Engineer: The target is an ArsR family transcriptional regulator from Paenibacillaceae, and the binder is a 79-residue minibinder.

Target sequence: MQEIHEMAEQFKLLGDKTRLTMLALLKERALCVYEIVELLDTSQPNASQHLRKLKDAGLVIETRKGQWIYYSLNVENKPYIHAVLSHIPSLKEKTDQMNNNCCE

Starting binder: NNPPSPEDEAEIARLRAGFERARPILEEVMRRRRAAGLGGALTRARMNSLYRDFKAAAEQAGLDVSETDLQTLFFLLIR

Predicted starting complex, target first:
């Protein structure tokens, strides 16, 4: 029963277009929050709130490279999430446009 | 389909207020650096040092914003 509850909560998180798009972008590579904001048509406070929800649920993690902070996917222990994301067409062309503009 | 909850809207409002308080801090740091001859084109080294000055000033002012959000604001403002 605990596994069904956890899956249901995580699917509710995936049921938001902004959060699903964030996960799909992060499938391509780790991104700074400003890169995510720039690639999405949303405000910084809105993006920050969505990322907090994803982080609290363990679907993304923050990592530090030098002084700069990046977000990365954390779905290796959640194969059903990984499987859902595999059905989304690649967003590599979009993330390649950013060319890792974070300093580092 | 799901509209933001009242809790979500309150969190967004708090984040927006924090960003508005952070903006003049960065502007003052940039003003001081220009006066000290550091206002040239942003090289990677100058961007890194600008962010360190901004972070220190934000901490001194007691700004209640996560470092992730501070970095996002920094990059959006220097564009």
């Amino acid at each position: 029963m605990q596994e069904i509850h956890e899956m249901a909560e995580q699917f509710k998180l995936l049921g938001d277009k902004t959060r699903l798009t964030m996960l799909a972008l992060l499938k391509e590579r780790a991104l700074c929050v400003y890169e995510i904001v720039e690639l999405l048509d949303t405000s910084q406070p809105n993006a920050s709130q969505h990322l907090r929800k994803l982080k609290d649920a363990g679907l993304v993690i923050e990592t530090r490279k030098g002084q700069w902070i990046y977000y990365s996917l954390n779905v290796e222990n959640k194969p059903y999430i990984h499987a859902v994301l595999s059905h989304i067409p690649s967003l590599k062309e979009k993330t390649d446009q950013m060319n890792n503009n974070c300093c580092e | 389909n799901n509209p933001p909850s009242p809790e979500d809207e309150a969190e967004i409002a708090r984040l927006r207020a924090g960003f508005e308080r952070a903006r003049p801090i960065l502007e003052e740091v940039m003003r001081r650096r220009r006066a000290a001859g550091l206002g040239g084109a942003l090289t990677r080294a100058r961007m890194n040092s600008l962010y360190r000055d901004f972070k220190a000033a934000a901490e001194q002012a007691g700004l209640d914003v996560s470092e992730t959000d501070l970095q996002t604001l920094f990059f959006l403002l220097i564009r």

What is the site like?

Analyst: It spans target helices, including V33, V37, Q44 and Q49, and strands carrying E62, R64, W68 and I69. The binder's third helix reaches both parts, with its first helix against the helical side and its second near target W68. All structures and binding outcomes here are computed predictions, with nothing measured.

Engineer: The first round is L76F. What does that substitution do?

Analyst: Binder L76, in the third helix, rests against target V37 and Q44. With phenylalanine, the modelled interaction gets stronger. The ring keeps those partners and reaches T42, S43 and A47, probably filling space that leucine leaves open. This becomes the reference, the best design so far, on which new substitutions are made and judged.

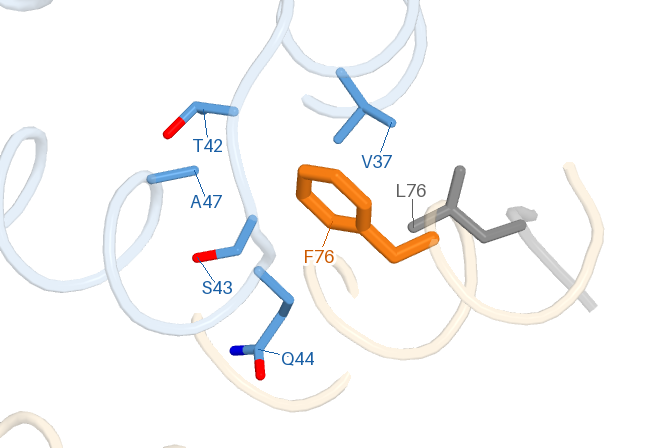
L76F, with the old side chain in gray, the new one in orange, and target V37, T42, S43, Q44 and A47 in blue. Dashes in these pictures mark polar contacts in a single prediction; some don't hold up in repeat predictions, and the text doesn't count them.

Engineer: What about M47R, in the second helix?

Analyst: The methionine lies against C102 in the target's tail. Predicted binding is reduced, so M47 stays. Arginine hydrogen-bonds to the C102 backbone, but the packing goes, as does binder R44's hydrogen bond to target N101. In this setting, the new bond may not repay those losses.

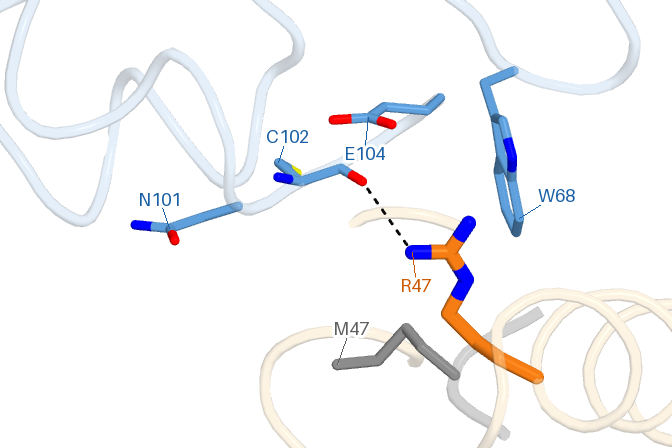
M47R beside target W68, N101, C102 and E104.

Engineer: How does E67D fare?

Analyst: Binder E67, in the third helix, forms a salt bridge with target R64. Predicted binding is essentially unchanged. Aspartate makes the same bridge, which suggests that the shorter acid reaches well enough. The reference keeps E67.

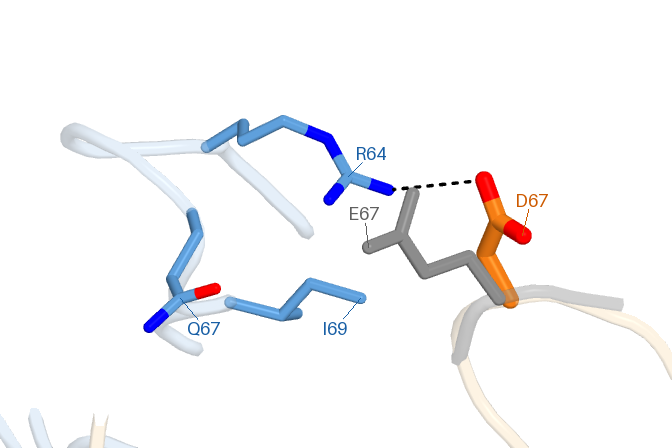
E67D with target R64, Q67 and I69.

Engineer: And N48Y?

Analyst: This second-helix asparagine hydrogen-bonds to target Q67 and W68. The predicted effect is neutral, and N48 is retained. Tyrosine bonds to Q67 and leans against it but gives up the bond to W68, plausibly an even trade.

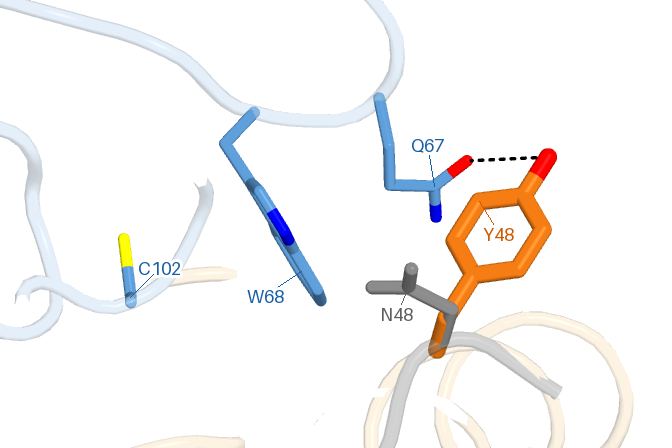
N48Y near target Q67, W68 and C102.

Engineer: What happens with T68N, in the third helix?

Analyst: The threonine touches target E62 and hydrogen-bonds to it. The modelled interaction gets much weaker, and the substitution is dropped. Asparagine still bonds to E62, adds a bond to Y71 and contacts V33 and I69, so its own contacts don't explain the result. Binder D8, E11 and R44 lose hydrogen bonds elsewhere, hinting that accommodating it shifts the binder.

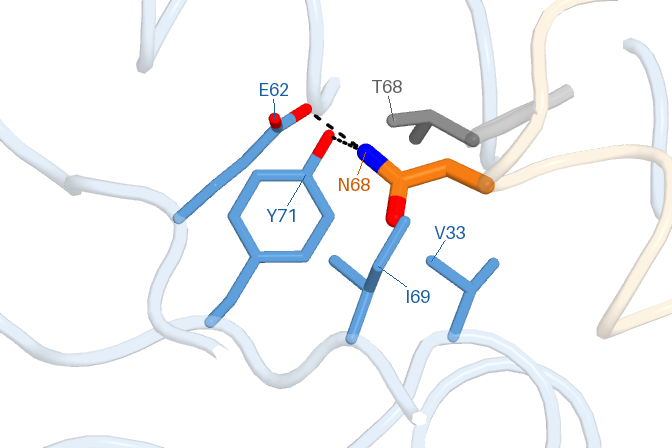
T68N among target V33, E62, I69 and Y71.

Engineer: Back at position 76, what does F76I do?

Analyst: The reference's ring contacts target V37, T42, S43, Q44 and A47. Isoleucine is predicted to diminish binding. It reaches only Q44, so hydrophobicity without the ring's reach seems insufficient here. F76 stays.

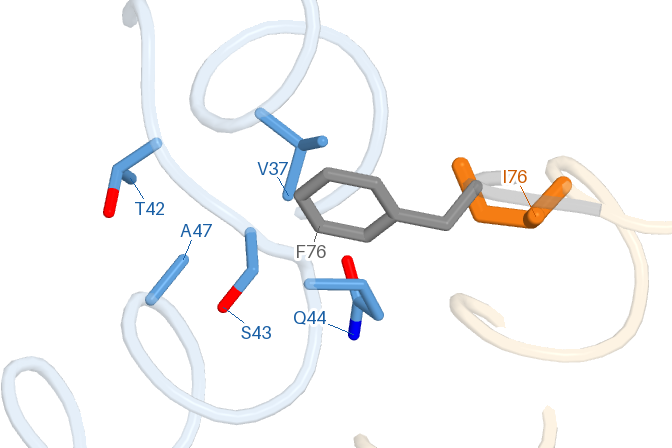
F76I with target V37, T42, S43, Q44 and A47.

Engineer: The next round combines Q71G, L73T and F75W. What do those positions touch, and what follows?

Analyst: All lie in the third helix. Binder Q71 hydrogen-bonds to the backbone of target Q67 and I69 and lies against W68 and I69. Binder L73 meets target Q44, while F75 sits among target V33, Y34, V37, W68 and C102. The predicted effect is strongly negative, and the reference stands. The variant cannot be placed reliably on the target, so its contacts are unknown. Glycine removes a bonding side chain and may loosen the helix, and tryptophan may be too bulky, but the blame cannot be assigned to one substitution.

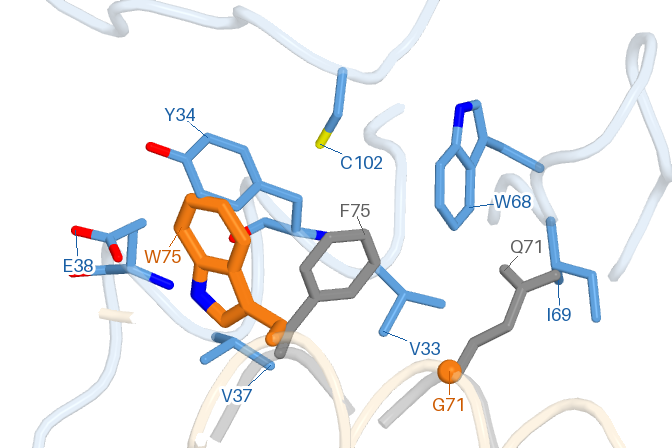
F75W and Q71G, with the variant laid onto the reference's pose, beside target V33, Y34, V37, E38, W68, I69 and C102.

Engineer: What about T72V, in the same helix?

Analyst: Binder T72 only grazes target V33, V37, Q44 and S48. Predicted binding is improved, and V72 joins the reference. Valine settles against target V33, which binder Q71 now also reaches. Swapping a hydroxyl for a methyl preserves the branched shape and probably suits this nonpolar neighbor better.

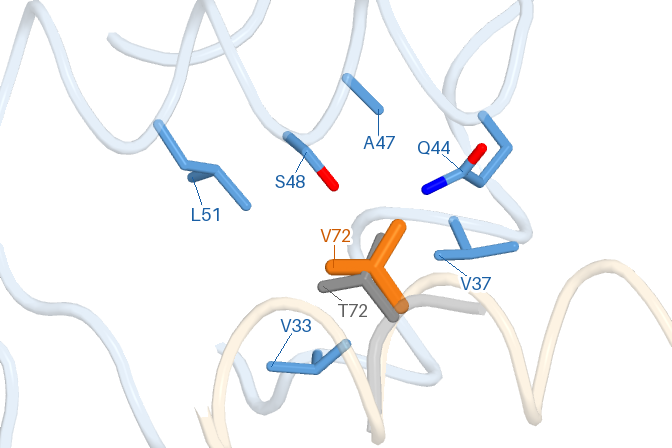
T72V amid target V33, V37, Q44, A47, S48 and L51.

Engineer: How does E67D behave on this reference?

Analyst: Here the glutamate pairs with target R64 and also touches I69. The modelled interaction is about as strong as before. Aspartate keeps the salt bridge and loses I69, a contact that apparently matters little. E67 stays.

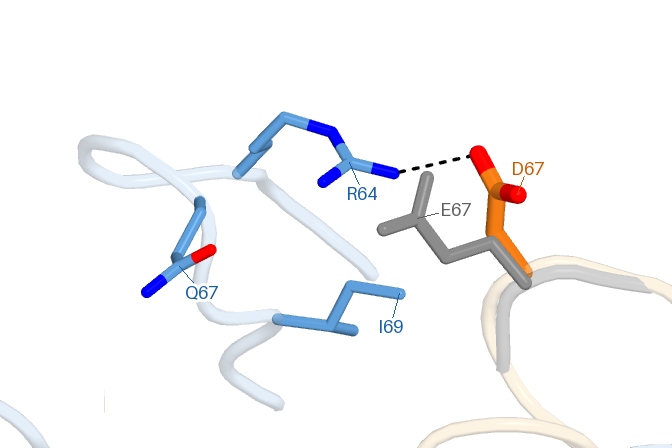
E67D alongside target R64, Q67 and I69.

Engineer: And F19R, in the first helix?

Analyst: The phenylalanine rests on target Q44. Predicted binding holds about level, so the substitution is not kept. Arginine contacts target P45 instead, suggesting that this position can do without an aromatic ring.

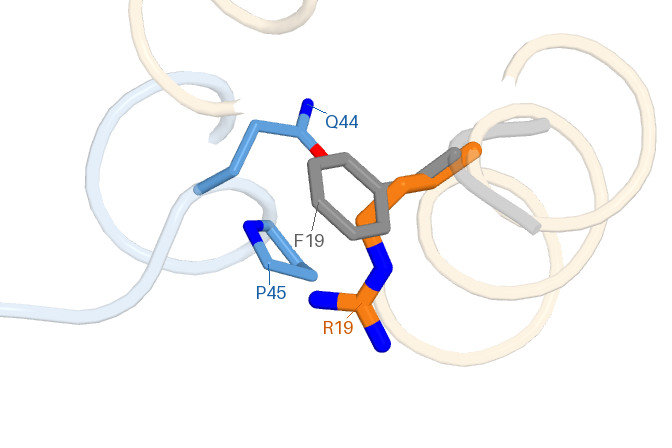
F19R next to target Q44 and P45.

Engineer: What comes of D8T, R44Q and E67P together?

Analyst: Binder D8, in the first helix, contacts target Q49 and forms a salt bridge with K53. Binder R44, in the second, touches target E104, and E67 meets target R64 and I69. The net predicted effect is neutral, and none is carried forward. T8 hydrogen-bonds to target K53, the binder's new Q44 bonds to the target's N101 backbone, and P67 just brushes target I69. The lost salt bridges may be dispensable, as exposed ones often are, or the new contacts may offset them.

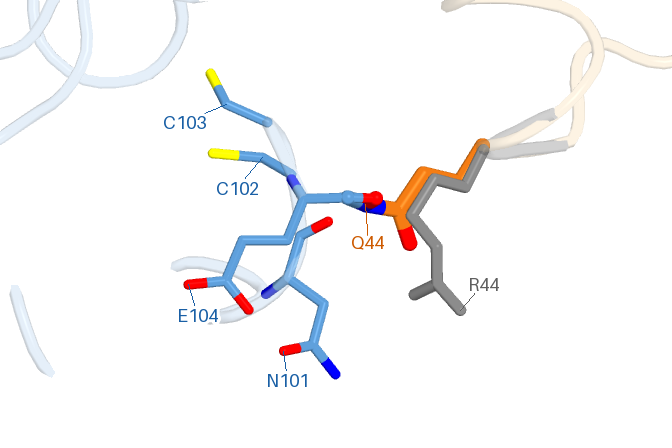
Binder R44Q with target N101, C102, C103 and E104.

Engineer: How about M47R, S49G and L73D in one round?

Analyst: Binder M47 lies against target C102, its second-helix neighbor S49 has no lasting target contact, and L73 touches target Q44. The combination is predicted to boost binding and becomes the reference. R47 hydrogen-bonds to the backbone of target C102 and C103, while G49 still has no steady partner. D73 hydrogen-bonds to target Q44, as does the backbone of binder L15. These polar links may explain the gain. M47R alone reduced predicted binding on an earlier reference, so either its surroundings matter or the other substitutions outweigh it.

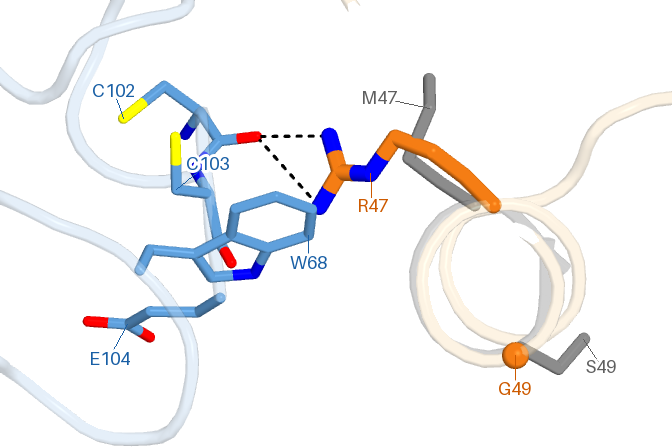
M47R and S49G near target W68, C102, C103 and E104.

Engineer: What do I12M, L15P and R16K do in the first helix?

Analyst: Binder I12 contacts target P45, N46 and Q49. L15 has its backbone bond to target Q44 and lies against P45, S48 and Q49, while R16 only skims Q44 and P45. Predicted binding is sharply reduced, and the set is discarded. M12 and K16 hardly reach the target, P15 keeps only P45, and binder E11 loses its salt bridge to target R52. Proline lacks the amide hydrogen that a helix relies on, making it a likely culprit, though it isn't tested alone.

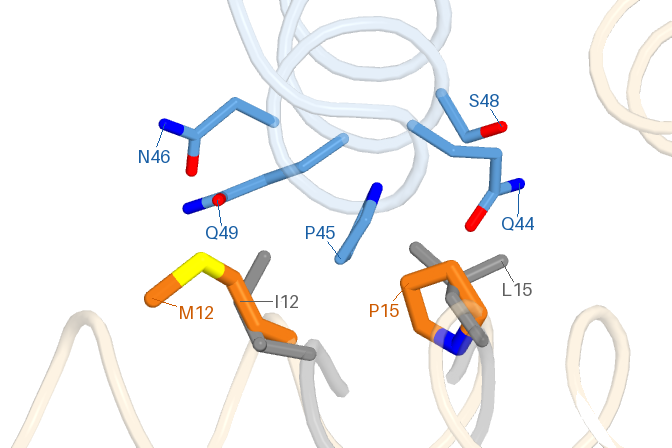
L15P and I12M facing target Q44, P45, N46, S48 and Q49.

Engineer: And I12L with V72I and F76L?

Analyst: Binder I12 touches target P45, N46 and Q49, V72 meets target V33, and F76 covers target V37, S43 and Q44. The modelled interaction gets weaker, so the reference stands. L12 loses N46 and L76 loses S43, while I72 adds V37, Q44, A47 and S48. Losing the ring fits the earlier rounds at position 76, but crowding by I72 or the change at 12 could also contribute.

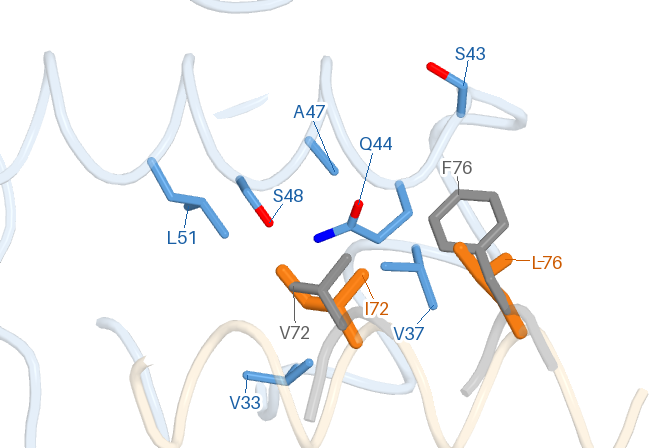
V72I and F76L with target V33, V37, S43, Q44, A47, S48 and L51.

Engineer: What does N1S do?

Analyst: Binder N1, in the opening loop, makes only glancing contact with target D16. There is no appreciable change in predicted binding. Serine finds no consistent partner, so the position is probably peripheral. N1 stays.

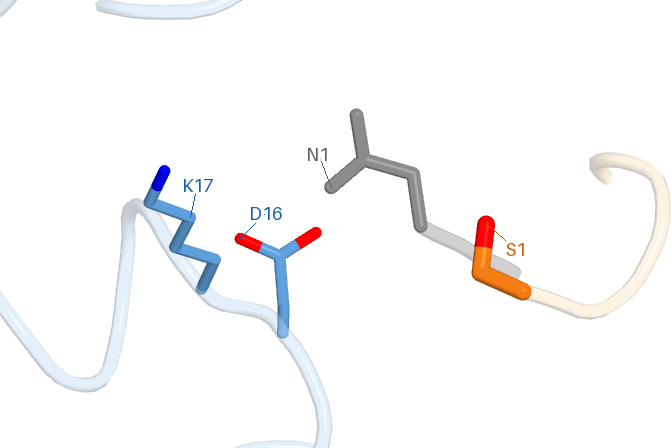
N1S near target D16 and K17.

Engineer: And F19Y?

Analyst: Binder F19 still rests on target Q44. The predicted effect is neutral, and F19 is retained. Tyrosine makes the same contact, and its hydroxyl appears to add nothing.

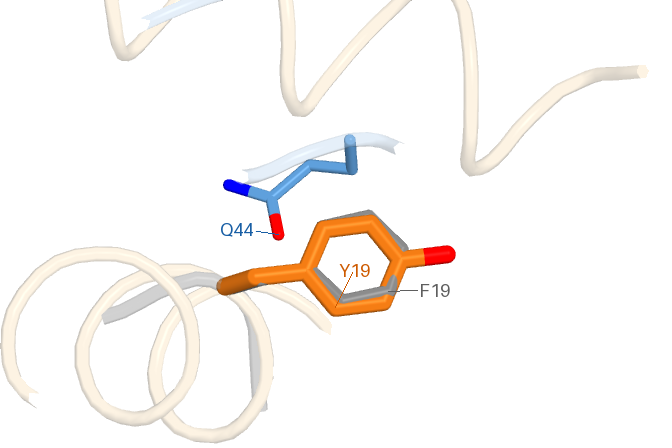
F19Y beside target Q44.

Engineer: Which design is best overall?

Analyst: The one carrying M47R, S49G, T72V, L73D and L76F. Its predicted binding is greatly improved over the start, and its interface is modelled with confidence.

Final binder: NNPPSPEDEAEIARLRAGFERARPILEEVMRRRRAAGLGGALTRARRNGLYRDFKAAAEQAGLDVSETDLQVDFFFLIR

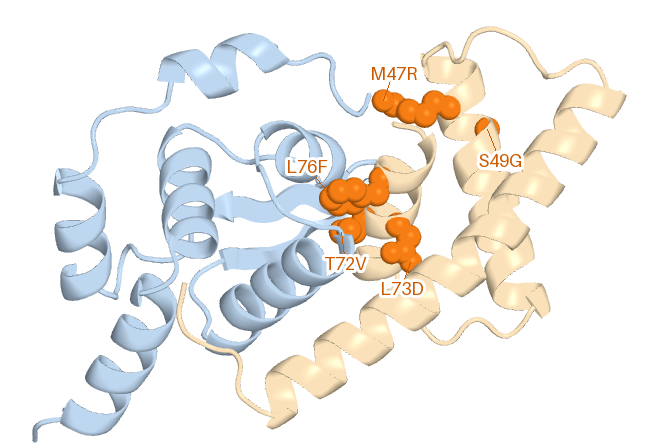
The whole final complex, with the target in pale blue, the binder in pale orange, and side chains that differ from the start as orange spheres.

Engineer: So what does this target want from a binder?

Analyst: The predictions favor a third helix with a nonpolar center: phenylalanine at 76 reaching across target V37, S43 and Q44, and valine at 72 against target V33. Nearby, they prefer threonine to asparagine at 68, facing target E62. Binder Q71, bonding to the target backbone, and F75, against target Y34 and W68, also look worth keeping, though they were only changed as part of a group.

Grouped changes likewise support an intact first helix with I12 and L15 against target P45 and Q49, and the set of R47, G49 and D73, which offers hydrogen bonds to the target's tail and Q44. Binder positions 1, 19, 48 and 67 tolerate the substitutions tried.

The predictions argue against smaller aliphatic residues at 76 and, less certainly, against proline at 15 or glycine at 71. They favor side chains that fit while preserving the rest of the interface, since extra contacts at one position can come with weaker predicted binding overall.